Side-chain changes in a minibinder against a ribosomal subunit interface protein

The target is a ribosomal subunit interface protein from an unclassified Hyphomonas, possibly a single domain of it.

Target sequence: MHIQINTDENVEGSEELSAHISTEIHTRLDRYSEHISRIEVHLSDGNADKSGAHDKRCLIEARIEGRQPEVASDEADTLEGAWSGAAKKLQHVLETTLGKRNHVKGAETIRTGEL

Starting binder sequence: QTEEERLNKYLLAVAKEAKKLGMSKKEAKDFFFDYLAGRNADLPEPLPKELMRIMSTGQMMKKMMEYYEALQ

Modelled complex:
Amino acid sequence: MHIQINTDENVEGSEELSAHISTEIHTRLDRYSEHISRIEVHLSDGNADKSGAHDKRCLIEARIEGRQPEVASDEADTLEGAWSGAAKKLQHVLETTLGKRNHVKGAETIRTGEL
Amino acid sequence: QTEEERLNKYLLAVAKEAKKLGMSKKEAKDFFFDYLAGRNADLPEPLPKELMRIMSTGQMMKKMMEYYEALQ
Repeated sequence: MHIQINTDENVEGSEELSAHISTEIHTRLDRYSEHISRIEVHLSDGNADKSGAHDKRCLIEARIEGRQPEVASDEADTLEGAWSGAAKKLQHVLETTLGKRNHVKGAETIRTGEL
Repeated sequence: QTEEERLNKYLLAVAKEAKKLGMSKKEAKDFFFDYLAGRNADLPEPLPKELMRIMSTGQMMKKMMEYYEALQ
């Protein structure tokens, strides 16, 4: 799973920020990593020069092998709130799209093994 | 014609709307971000999801900015 982080010119990007986001996305989406070829994260700040704005924005795209890409987005007062919220929404979408066939708790295996 | 040509028509239409509305480069970039996030109620046309396989969101952003700058 390859993760690319893109920041708007109004968002101060850093190697530390990119590494932090990449680590958290890997942690959150690890169970789907076999199905995801690429993650693109887009961070934006609509009010970079203004105090107290709620316009930190994040859009995350997951390119899924053999399926249409899935996109989620969120807005928050902080960059972390925005990308964390977007990642949570994306995780929920992936659970709906992929989770029913990748239920790793073994319920399906127990049933097919019929005792 | 091709699905890439179909996608480019949507992206060009969004760039034309930003230019028509007199958006700055910063405002246009935010507008395109919102378009890809599905937030703009007054868009010329929503982006069909099946076309999203043709380009990544980063590629679509770049293309819309290229169209916007070329429409001088």

All structures and binding effects described here are inferred by computation, not observed in experiments.

Step 1 makes the change M52E in helix 3 of the starting binder, the initial reference, and is predicted to be damaging. M52 rests against target P69 and V71, and its backbone hydrogen-bonds to target R63. The variant cannot be placed reliably on the target. A charged carboxylate is probably a poor substitute for methionine on this nonpolar patch, so M52 stays.

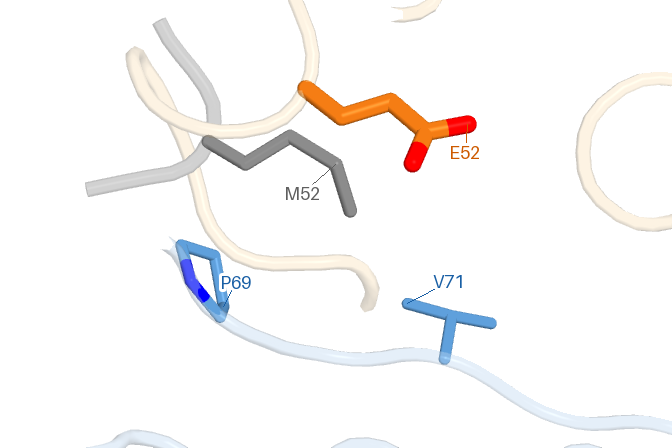
M52E beside target P69 and V71, with the old side chain in gray, the new one in orange and target residues in blue. In every panel, a dashed line is a polar contact in that particular model; the text counts only contacts that most of the models share.

Step 2, T57K in binder helix 4, is predicted to destabilize the complex severely. T57 hydrogen-bonds to target E40 and H42, lies against H42, L59 and E61, and binds E61 through its backbone. Lysine might seem to suit the nearby glutamates, but it yields no dependable binding mode. The site may be too confined for a long, charged side chain, and the change is dropped.

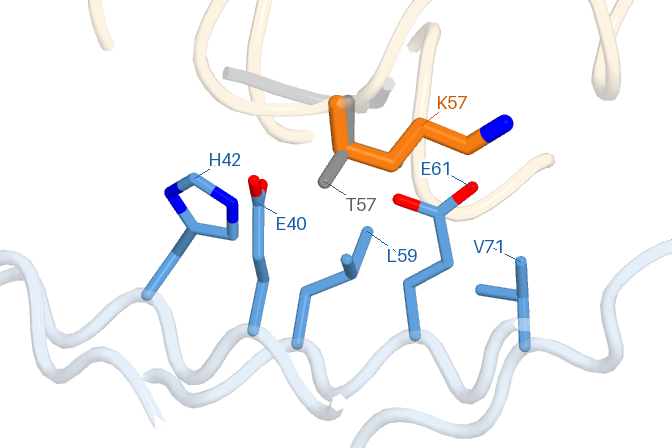
T57K with target E40, H42, L59, E61 and V71.

In step 3, D34K in binder helix 2 is inferior by the score. D34 forms a salt bridge with target R57 while sitting near the like-charged target E75. The lysine variant has no well-defined placement. Pairing with R57 appears to matter more than relieving repulsion from E75, and the reference keeps its aspartate.

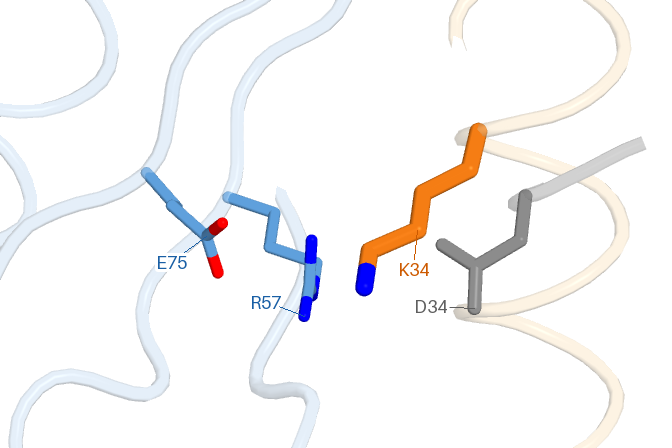
D34K with target R57 and E75.

Step 4 introduces R39Y in a binder loop and is predicted to be tolerated, with no clear gain. R39 hydrogen-bonds to target S73 and both touches and forms a salt bridge with E75. Tyrosine keeps only the bond to S73. Elsewhere, binder F33 loses contact with target H42, and binder D30 is no longer close to the like-charged target D8. The E75 salt bridge seems dispensable, but R39 is retained.

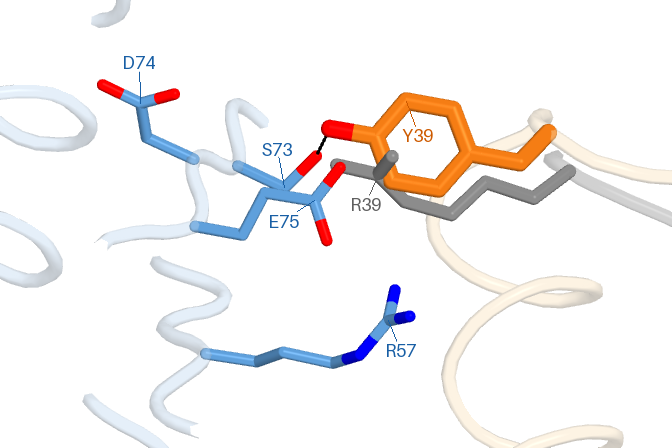
R39Y with target R57, S73, D74 and E75.

Step 5, T57V, is predicted to be advantageous. Valine gives up the threonine's hydrogen bonds to target E40 and H42, yet preserves the packing against H42, L59 and E61 and the backbone bond to E61. The two side chains have nearly the same shape, with a methyl group replacing the hydroxyl. The site plausibly rewards a snug nonpolar fit more than it does those polar bonds. The T57V design becomes the reference.

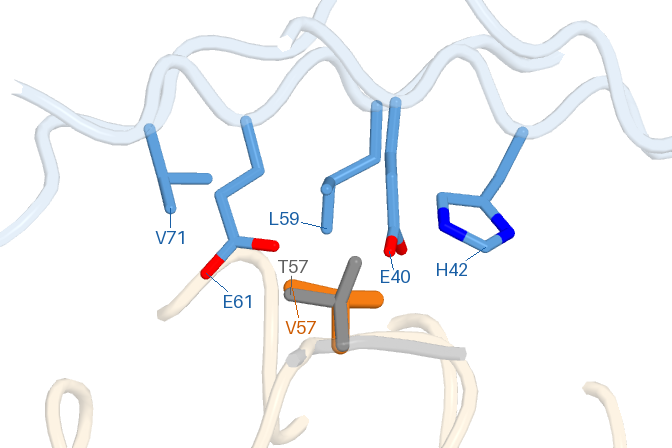
T57V with target E40, H42, L59, E61 and V71.

K49R, in binder helix 3, is step 6 and leaves the score essentially unchanged. Lysine and arginine each form a salt bridge with target E70, so either positive group appears adequate. K49 remains.

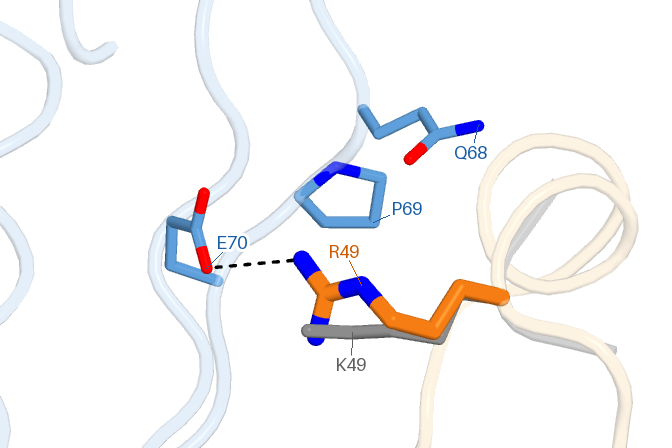
K49R with target Q68, P69 and E70.

Step 7 places S56T in the binder loop before helix 4 and is predicted to be harmless. The serine hydrogen-bonds to target E40, whereas the threonine instead leans against E40 and R63. The added packing may offset the lost bond. With no net benefit, the reference is unchanged.

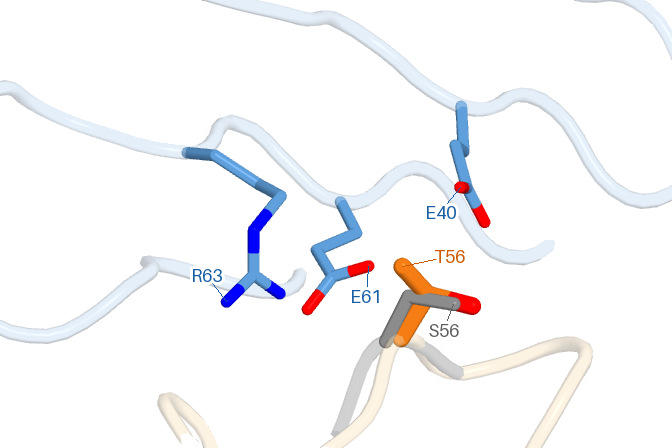
S56T with target E40, E61 and R63.

In step 8, F33K in binder helix 2 is predicted to be very harmful. The F33 ring covers target H42, S44, R57, C58 and L59, a patch spanning neighboring strands. With lysine, the model finds no reliable arrangement of the complex. A likely cause is a positive charge brought into a packed site next to target R57. The change is rejected.

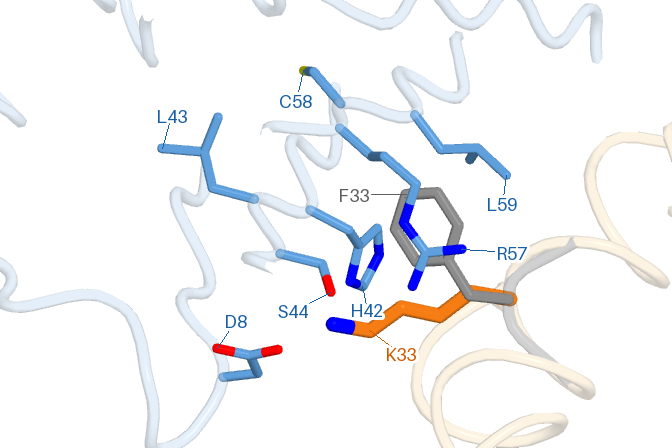
F33K, overlaid on the earlier design's pose, with target D8, H42, L43, S44, R57, C58 and L59.

Step 9, K29R in binder helix 2, is neutral by the score. In the current reference K29 only grazes target E9, while arginine forms a salt bridge with it. E9 lies in a loop, where an ion pair may be too exposed to water to add much. K29 is kept.

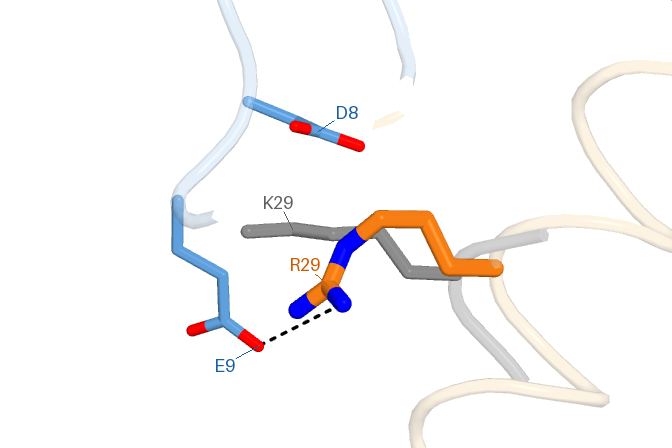
K29R with target D8 and E9.

Step 10 makes the change F33A, which is predicted to destabilize the complex strongly. Alanine cannot span the surface that the ring covers around target H42 and L59, and the binder's position becomes uncertain. Because no charge is introduced, the result suggests that this position also needs enough bulk to reach the target. The variant is discarded.

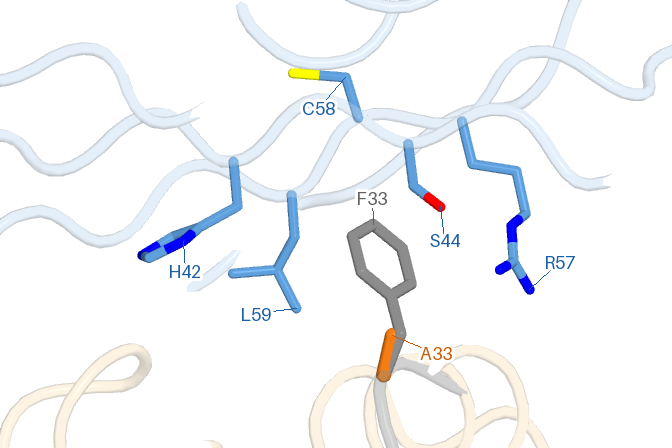
F33A, overlaid on the earlier design's pose, with target H42, S44, R57, C58 and L59.

A37H in binder helix 2, step 11, is far inferior by the score. A37 makes only glancing contact with target L59 and S73, and the histidine variant lacks a trustworthy docked structure. The alanine probably occupies a gap too narrow for a ring, which shows how a residue with little contact can still be hard to replace. A37 stays.

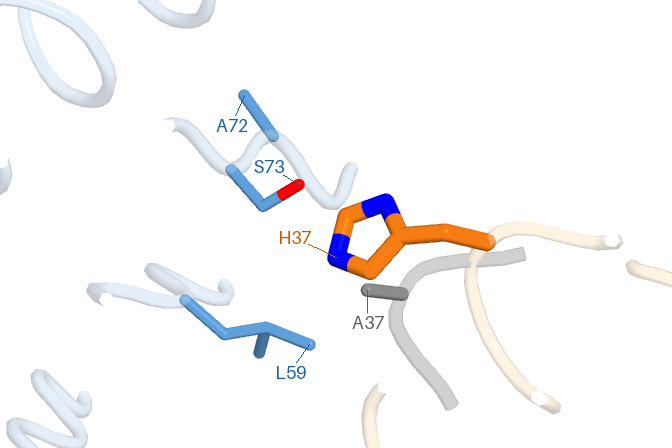
A37H with target L59, A72 and S73.

Step 12 combines D30Y/G58A, in binder helices 2 and 4, and is predicted to be severely damaging. D30 forms a salt bridge with target R57, despite the nearby negative charge of target D8, and the G58 backbone hydrogen-bonds to target E40. The double variant has no settled binding mode. Tyrosine removes an ion pair and alanine may crowd a close backbone approach, but neither change is tested alone, so the loss cannot be assigned. Both are dropped.

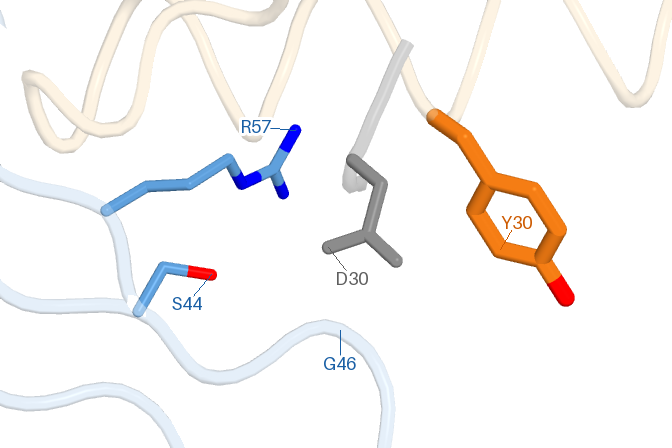
D30Y, overlaid on the earlier design's pose, with target S44, G46 and R57.

In step 13, S56N is predicted to be tolerated, without improvement. Asparagine keeps the hydrogen bond to target E40, adds one to R63 and packs against both. Meanwhile, binder F33 loses its contacts with target S44, R57 and C58, so the local gain may be cancelled elsewhere. Position 56 accepts each small polar residue tried, and serine is retained.

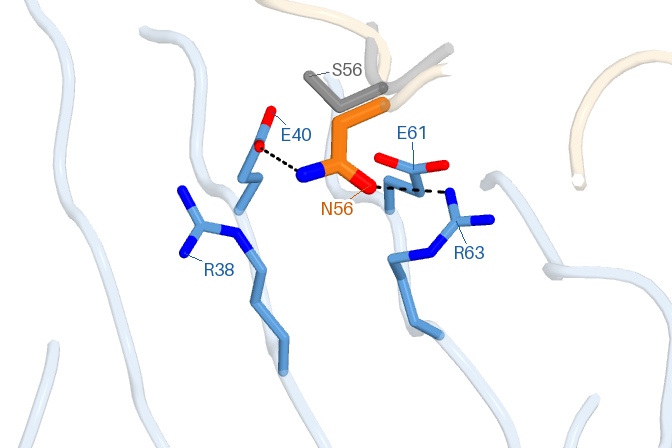
S56N with target R38, E40, E61 and R63.

Step 14, V57G, is predicted to be harmful. Glycine preserves the backbone bond to target E61 but loses the side-chain packing against H42, L59 and E61. New contacts of binder L36 with target L59 and of binder K49 with target Q68 do not make up for it. This supports the inference that the valine contributes by filling space, and it stays.

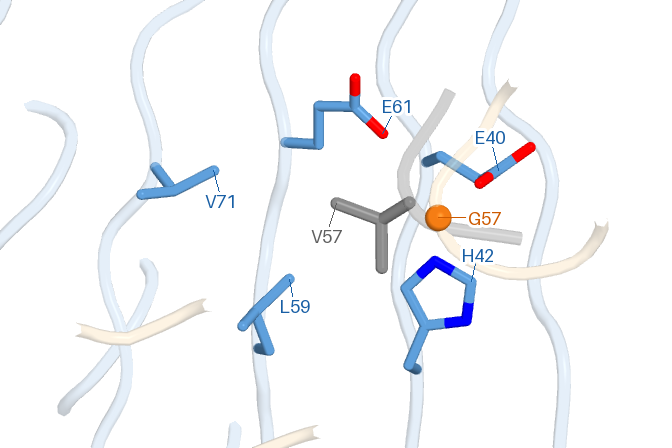
V57G with target E40, H42, L59, E61 and V71.

In step 15, V57E is predicted to destabilize the complex markedly. The valine's packing gives way to an uncertain placement of the whole binder. Glutamate would bring a negative charge close to target E40 and E61. Since lysine also fares badly here, the site seems to disfavor long, charged side chains of either sign. The reference keeps V57.

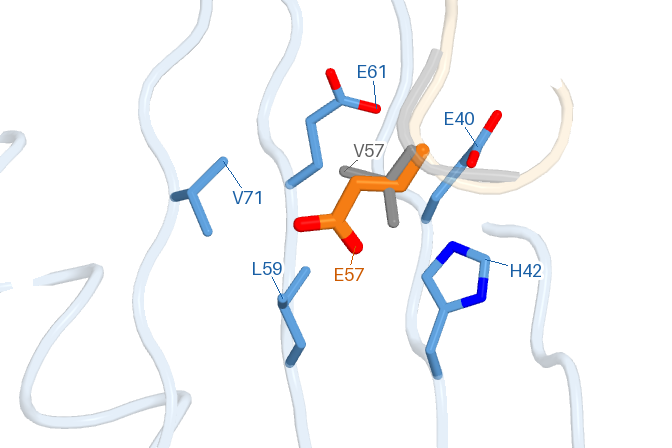
V57E, overlaid on the earlier design's pose, with target E40, H42, L59, E61 and V71.

Step 16 pairs M23K/F33Q and is superior by the score. Binder position 23 lies in a loop and has no persistent target contact with either residue. Q33 trades the ring's broad coverage for a hydrogen bond to the backbone of target H42 and contact with L59, and binder D34 now also packs against target R57. Glutamine may succeed because it is uncharged, unlike lysine, and reaches further than alanine. The contacts point toward position 33, but the two changes are not separated and neither can be credited alone. Both enter the new reference.

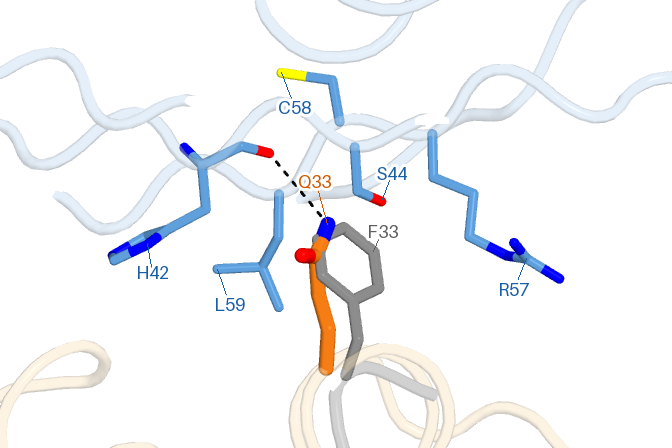
F33Q with target H42, S44, R57, C58 and L59.

Step 17, Q33L, is predicted to be helpful. Leucine loses the glutamine's backbone hydrogen bond and L59 contact, and instead sits against target H42. Elsewhere, binder D30 gains a hydrogen bond to target S44, binder L36 meets target L59, and the binder M52 backbone regains its bond to target R63. A medium-sized nonpolar residue may let the surrounding interface seat better. This design becomes the reference.

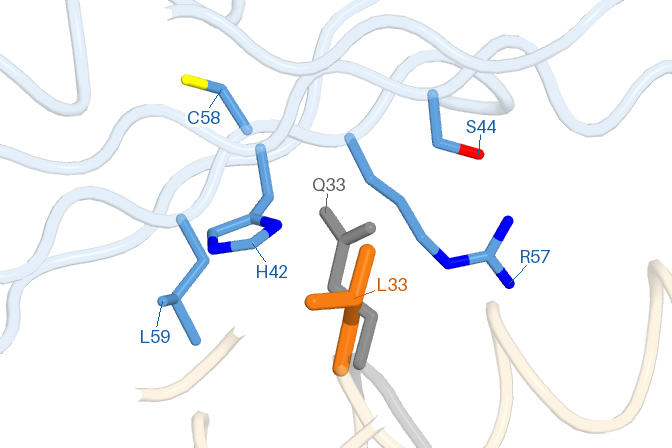
Q33L with target H42, S44, R57, C58 and L59.

L43A in a binder loop, step 18, is predicted to make no appreciable difference. Neither leucine nor alanine has a lasting contact with the target, consistent with a position outside the interface. L43 is retained.

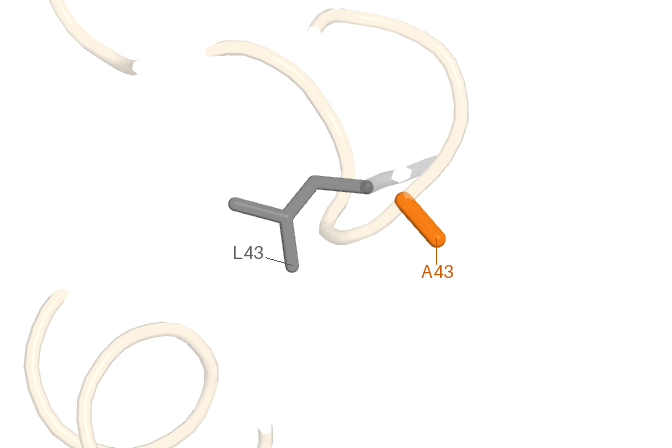
L43A, with no target residue close enough to be drawn.

The best design is the one from step 17, carrying M23K/F33L/T57V. It is far superior to the starting binder by the score, and its interface is predicted with confidence.

Final binder sequence: QTEEERLNKYLLAVAKEAKKLGKSKKEAKDFFLDYLAGRNADLPEPLPKELMRIMSVGQMMKKMMEYYEALQ

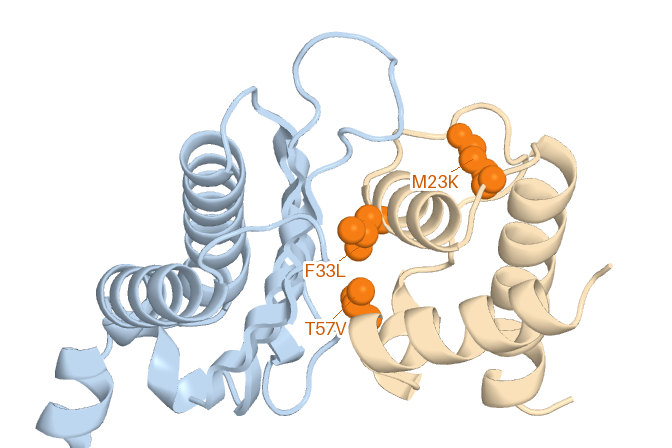
The final complex, with the target in pale blue, the binder in pale orange and the side chains that differ from the start as orange spheres.

Overall, the predictions favor uncharged side chains of the right size on the target strands around H42 and L59. Binder position 57 does best with a compact, nonpolar valine. Position 33 does best with leucine and also accepts phenylalanine or glutamine, although leucine and glutamine are tested only alongside K23. Binder L36 adds packing on target L59, position 37 appears to need a small residue, and M52 suits the nonpolar patch at target P69 and V71.

Around this core, the modelled interface holds target R57 with binder D30 and D34, and uses backbone hydrogen bonds from binder M52 and R53 to target R63, V57 to target E61, and G58 to target E40. Binder K26 pairs with target D8, though it is never varied. Binder positions 29, 39, 49 and 56 tolerate the substitutions tried, and extra polar contacts at 29 and 56 bring no predicted gain. The predictions argue against lysine at binder positions 33, 34 and 57, glutamate at 52 and 57, stripping the side chain back at 33 or 57, a ring at 37, and the D30Y/G58A combination.